A surface made largely of loops and rich in carboxylates is well served by water, and a binder must compensate for the water it displaces. This is the problem posed by a site on a polymerase nucleotidyl transferase domain-containing protein from Alphaproteobacteria, where acidic side chains lie among a few basic and nonpolar ones.

The target sequence is: MTKLDPSALHILPRHLKMVKELLQRHLPDAEVWAYGSRVTGKGHEASDLDLVVRNPENLRVEIPGVAALKEAFAESDLPIQVDVVEWARIPESFHHNIEKKYVVVQDVDGRDLLAS

The starting design is a helical minibinder of 93 residues: MSRRKIIILKLIEIIEEILKELYEFFKDYAKKNNNDPDEFLVDAMKSGRYRAYRRYRRNGSGFSYSNEDIYKYISLYIRLRKLRKYLKRLLLQ

Computed backbone of the complex, before any changes:
């Protein structure tokens, strides 16, 4: 159950920038975590980027726009595959697996501080 | 942990190793042909199937290759990525 420092996420800076831009555009109010091989040290340039989308107001409630986000990743110039799951739609056992090691990629609190 | 989940995890590990080698091969291949590696890979991923093959052959859009082997490796890369996605989804069940 460990929130890791952002430096633990193995990804090229230019790819991460593209990911963050699409996340902000399509799901500005979502909390988004990276997990899986790119966070655990087992990743490489051809690994998936595994993301989970969370509704910070209620984790059991879906956030609209995930389908459009997935399409936007597919249409982008991003050369890596991004796999997006929804916290509200996956089993509780998978929640526990993700919580073991993750990096926060998008946090609503950080953007709120900048907006104020 | 079930024997099925153990087998699935081992399959994913092997696929990851193969994808890593293919990825490095494609980067080197793109560079040797004065193409951007990211652009080459994006085109391969979006075109994925038979349609990508036809575009390379018909249009000559910067990825025109006389050697049929590169298309087989692109097809393998795409198929392995799809299999990886399927196997990872099985772990959610």

All structures and changes in binding described here are predicted, and none is measured.

At the start, the binder's first helix lies along the target loop from H44 to S47. Its second helix meets target R14, H15 and the stretch from E75 to P79, while its third reaches target D48, D50, Q81, D83 and F94. Each trial alters the current lead, the best design up to that point.

Trial 1 replaces K with N at position 20. Versus the current lead, this variant is probably much the weaker binder. The lysine rests against target H44, whereas the asparagine variant has no dependable placement on the target. A short amide may be unable to supply the reach and hydrocarbon surface that lysine offers the histidine ring. K20 stays.

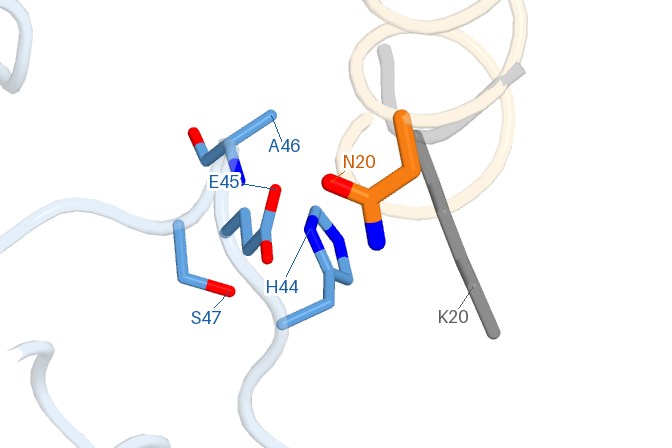
K to N at position 20, overlaid on the earlier design's pose, with the old side chain gray, the new one orange, and target H44, E45, A46 and S47 blue. In every panel, a dashed line is a polar contact in that particular model; the text follows the consensus of the predictions, so the two can differ.

Trial 2 changes Y to F at position 23. Predicted affinity stands above that of the current lead. Both rings lie against target E45 and A46, so the contacts do not explain the difference. One inference is that the ring does the useful work, while the hydroxyl costs something to withdraw from water. This variant becomes the current lead.

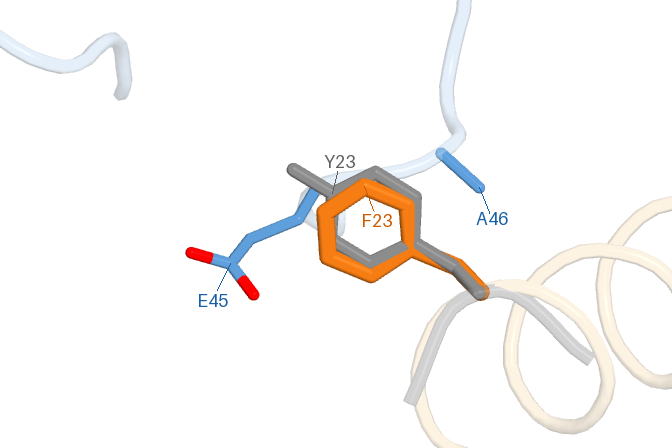
Y to F at position 23, beside target E45 and A46.

Trial 3 combines K to H at position 20 with R to Y at position 84. The computed outcome is a large loss of binding. In the current lead, binder K20 touches target H44, and binder R84 forms a salt bridge with target D48 and hydrogen bonds to Q81 and the backbone of A46. The variant cannot be placed reliably, and the loss cannot be divided between its replacements. Neither is kept.

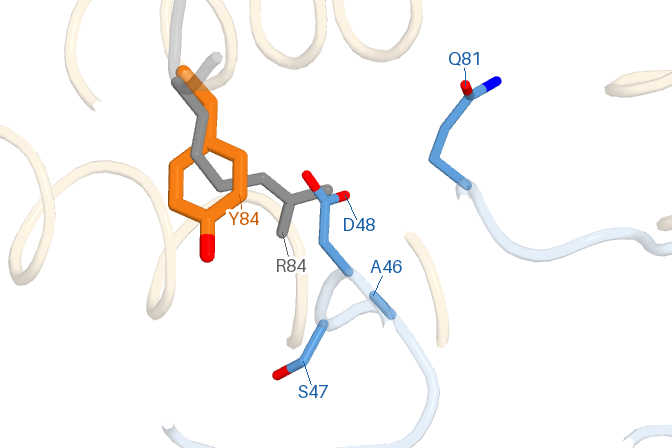
R to Y at position 84, with target A46, S47, D48 and Q81.

Trial 4 changes Y to W at position 77, and the variant is probably a weaker binder than the current lead. Either ring touches target A46. The larger indole finds no additional partner and may fit less comfortably beside the loop, although the contacts show no cause. Tyrosine is retained.

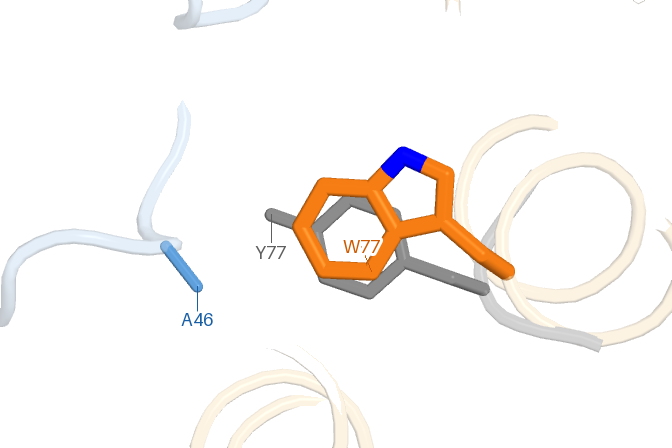
Y to W at position 77, beside target A46.

Trial 5 changes E to K at position 68. Modelled affinity stands about level with that of the current lead. Neither side chain keeps a contact with the target from this part of the third helix, which may be why even a charge reversal matters little. E68 remains.

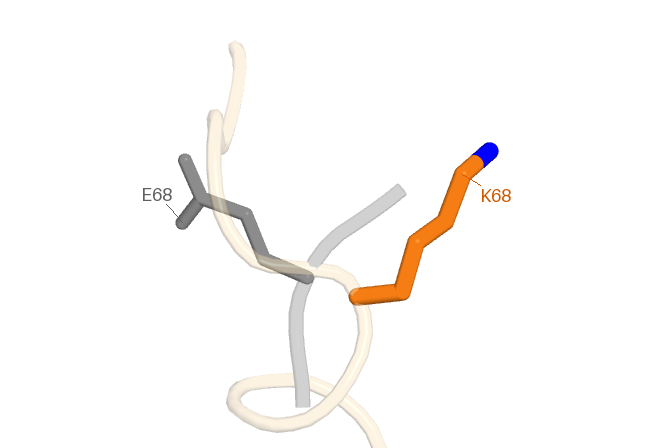
E to K at position 68, with no target residue near enough to draw.

Trial 6 pairs K to E at position 46 with L to F at position 92. The predicted outcome is a large loss of binding. Binder K46 grazes target E75, S76 and D77, while binder L92 sits against target I90 and F94. No trustworthy arrangement emerges for the variant. Charge repulsion and crowding are both plausible, but this trial cannot separate them, and the pair is dropped.

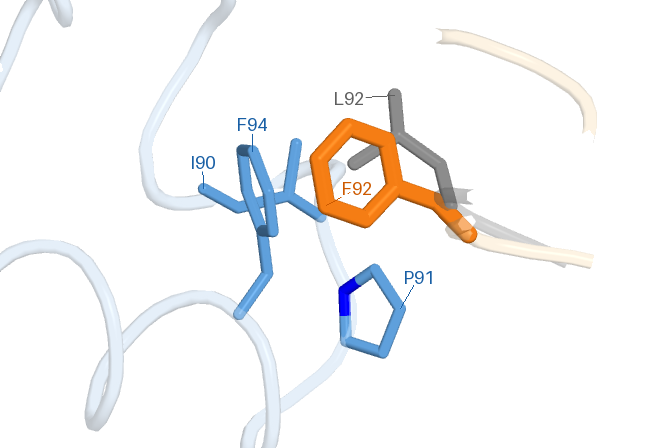
L to F at position 92, overlaid on the earlier design's pose, with target I90, P91 and F94.

Trial 7 makes the replacement K to E at position 46 alone. Versus the current lead, this variant is expected to bind far more weakly. Lysine's light contact with target E75, S76 and D77 gives way to glutamate's light contact with A74 and S76. Charges act without close packing, so a carboxylate is probably repelled by this acidic stretch. The replacement is discarded, and since it suffices for a large loss, the effect of phenylalanine at position 92 remains unknown.

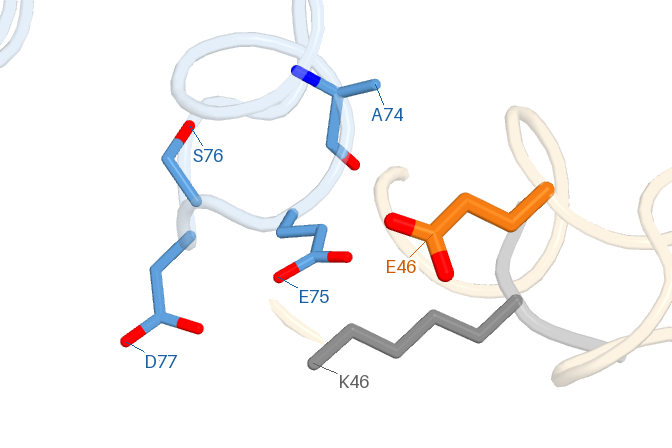
K to E at position 46, with target A74, E75, S76 and D77.

Trial 8 changes P to I at position 37. Computed affinity stands above that of the current lead. Neither residue maintains contact with the target, but the neighbouring binder residue D38 now packs against target H15. Proline restricts the backbone and lacks an amide hydrogen, so its removal may let this end of the second helix settle more favorably. I37 joins F23 in the current lead.

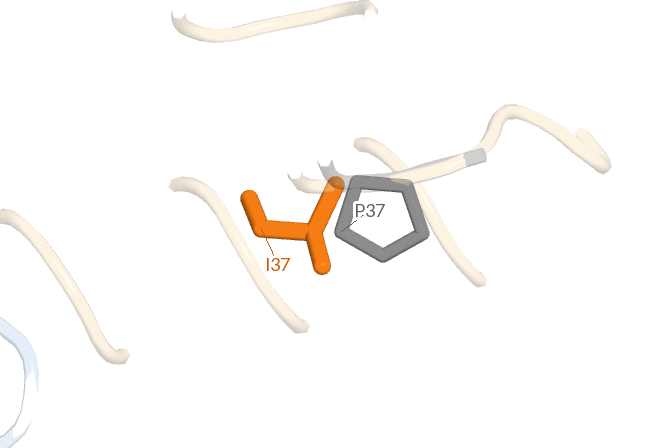
P to I at position 37, with no target residue within drawing distance.

Trial 9 applies K to E at position 46 to this updated design. The predicted outcome is a large loss of binding. Here the lysine forms a salt bridge with target D77 and a hydrogen bond to the backbone of E75, while glutamate holds no lasting contact. A carboxylate can take over neither role, which supports the electrostatic reading of trial 7. K46 stays.

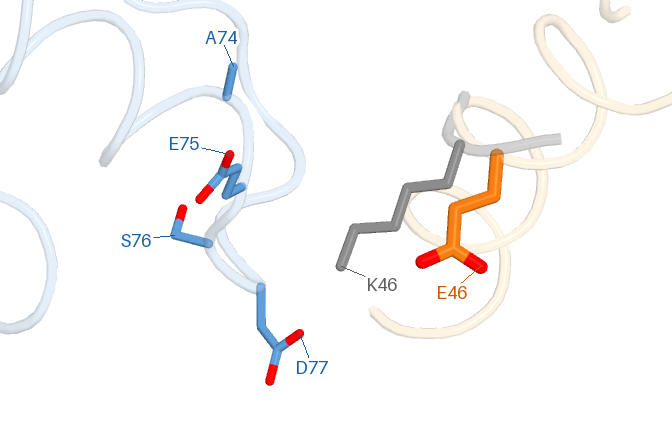
K to E at position 46, near the target stretch from A74 to D77.

Trial 10 changes F to K at position 23, giving what is probably a much weaker binder than the current lead. The ring lies against target E45, and with lysine the binding geometry becomes uncertain. Although a nearby glutamate might seem to invite a cation, this position appears to depend on a broad nonpolar face. F23 is kept.

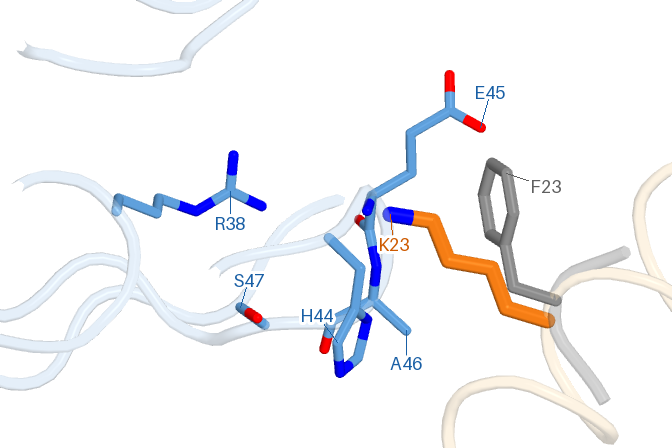
F to K at position 23, overlaid on the earlier design's pose, with target R38 and H44 to S47.

Trial 11 changes L to K at position 41. Predicted affinity falls far below that of the current lead. Lysine preserves leucine's contact with target P79 and adds a hydrogen bond to the backbone of target E45. Elsewhere, binder M45 gains contact with target I80 and Q81, but binder D38 and R84 lose their packing against target H15 and S47, respectively. The new contacts probably do not repay these shifts and the cost of partly burying a charge. Leucine remains.

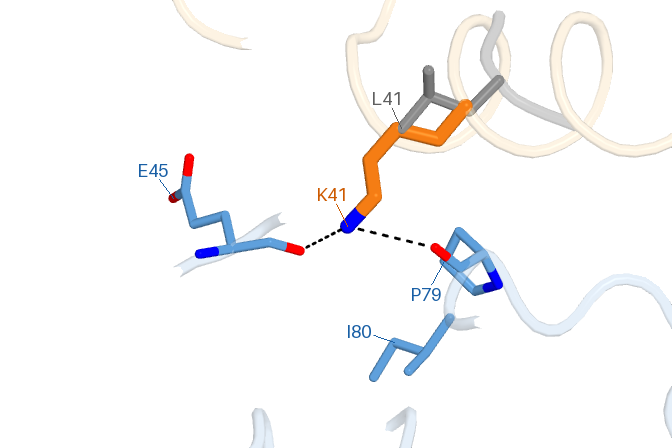
L to K at position 41, with target E45, P79 and I80.

Trial 12 changes R to N at position 84. The modelled outcome is a large loss of binding. Arginine donates a hydrogen bond to the backbone of target A46, lies along S47 and D48, and pairs with the D48 carboxylate. Asparagine, short and neutral, sustains none of this, and binder D38 also loses its packing against target H15. Both length and charge seem to matter, and R84 is retained.

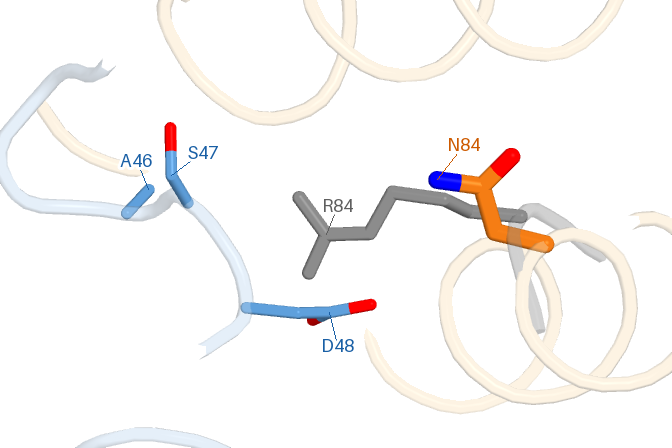
R to N at position 84, with target A46, S47 and D48.

Trial 13 changes K to Q at position 27. Versus the current lead, the variant is probably about as good a binder. A salt bridge to target E45 disappears, but so does the close approach of binder E24 to that same carboxylate, and binder E16 gains a hydrogen bond to target S47. These effects may cancel, or the bridge may simply be worth little. The current lead keeps K27.

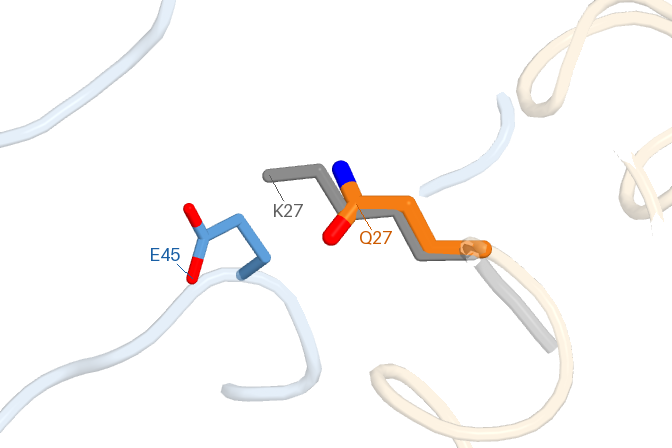
K to Q at position 27, beside target E45.

Trial 14 combines M to I at position 45 with L to I at position 92. Expected affinity stands above that of the current lead. Binder I45 just reaches target P79, where methionine has no persistent contact, and binder I92 meets target I90 and F94 as leucine does. The less flexible, beta-branched side chains may fit these nonpolar patches better, but neither replacement can be credited alone. Both are carried forward.

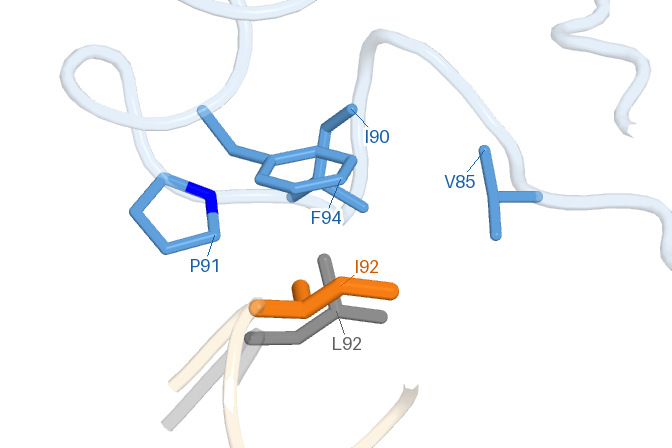
L to I at position 92, with target V85, I90, P91 and F94.

Trial 15 changes F to R at position 23. The computed outcome is a large loss of binding. Phenylalanine covers target E45 and A46, whereas the arginine variant finds no well-defined position on the target. As with lysine, a flexible cation appears a poor substitute for the ring, even with a flat guanidinium group at its tip. F23 stays.

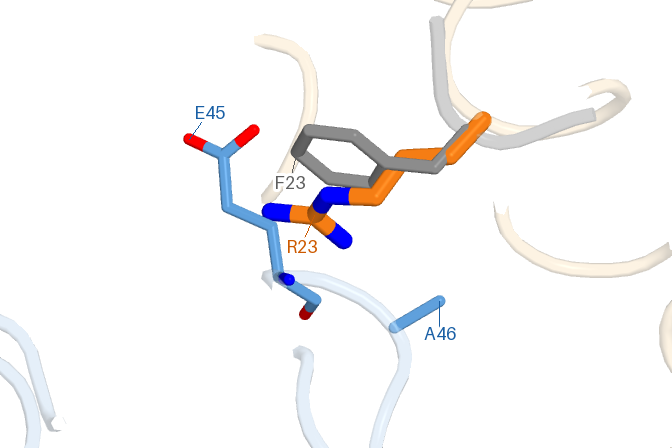
F to R at position 23, overlaid on the earlier design's pose, with target E45 and A46.

Trial 16 combines R to Q at position 81 with K to R at position 88. Versus the current lead, the variant is probably far weaker. Binder position 81 still touches target Q81 but loses its hydrogen bond to the backbone of P79, while position 88 keeps salt bridges to target D48 and D50. Binder K46 also shifts from the backbone of target E75 toward F73, A74 and S76, and binder D38 loses its packing against target H15. The missing bond and charge at position 81 are a plausible cause, but neither replacement is tested alone. Both are set aside.

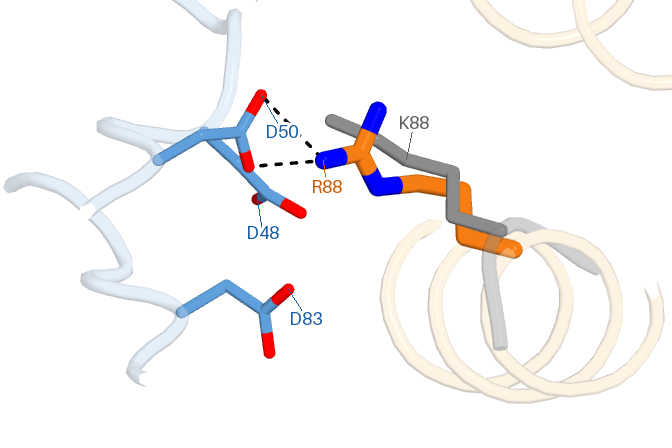
K to R at position 88, with target D48, D50 and D83.

The best design carries Y to F at position 23, P to I at position 37, M to I at position 45 and L to I at position 92. It is predicted to bind far better than the starting design, and its interface is modelled with confidence.

Its sequence is: MSRRKIIILKLIEIIEEILKELFEFFKDYAKKNNNDIDEFLVDAIKSGRYRAYRRYRRNGSGFSYSNEDIYKYISLYIRLRKLRKYLKRLLIQ

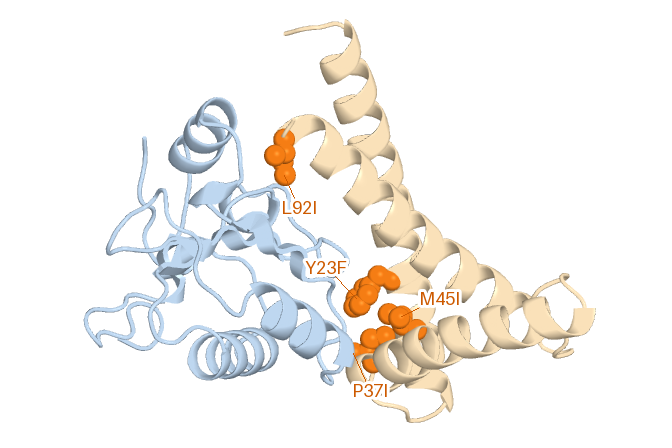
The whole final complex, with the target pale blue, the binder pale orange, and side chains that differ from the start as orange spheres.

The predictions favor a binder that offers long cations to this target's carboxylates and backbone carbonyls. The clearest cases are binder K46 beside target E75 to D77 and binder R84 at target A46 to D48. Binder R81, K88 and R89 extend this network, and binder D38 pairs with target R14, though their separate contributions are untested. Lysine is also favored at binder position 20, against target H44.

Among these polar contacts, the predictions favor nonpolar packing: binder F23 against target E45 and A46, and binder L41 against target P79. They prefer tyrosine to tryptophan at position 77, isoleucine to proline at position 37, and isoleucines at positions 45 and 92 taken together. Positions 27 and 68 tolerate the replacements tried. The things to avoid, by these predictions, are an acid at position 46, a short amide at position 20 or 84, and a cation at position 23 or 41, however acidic the nearby target surface.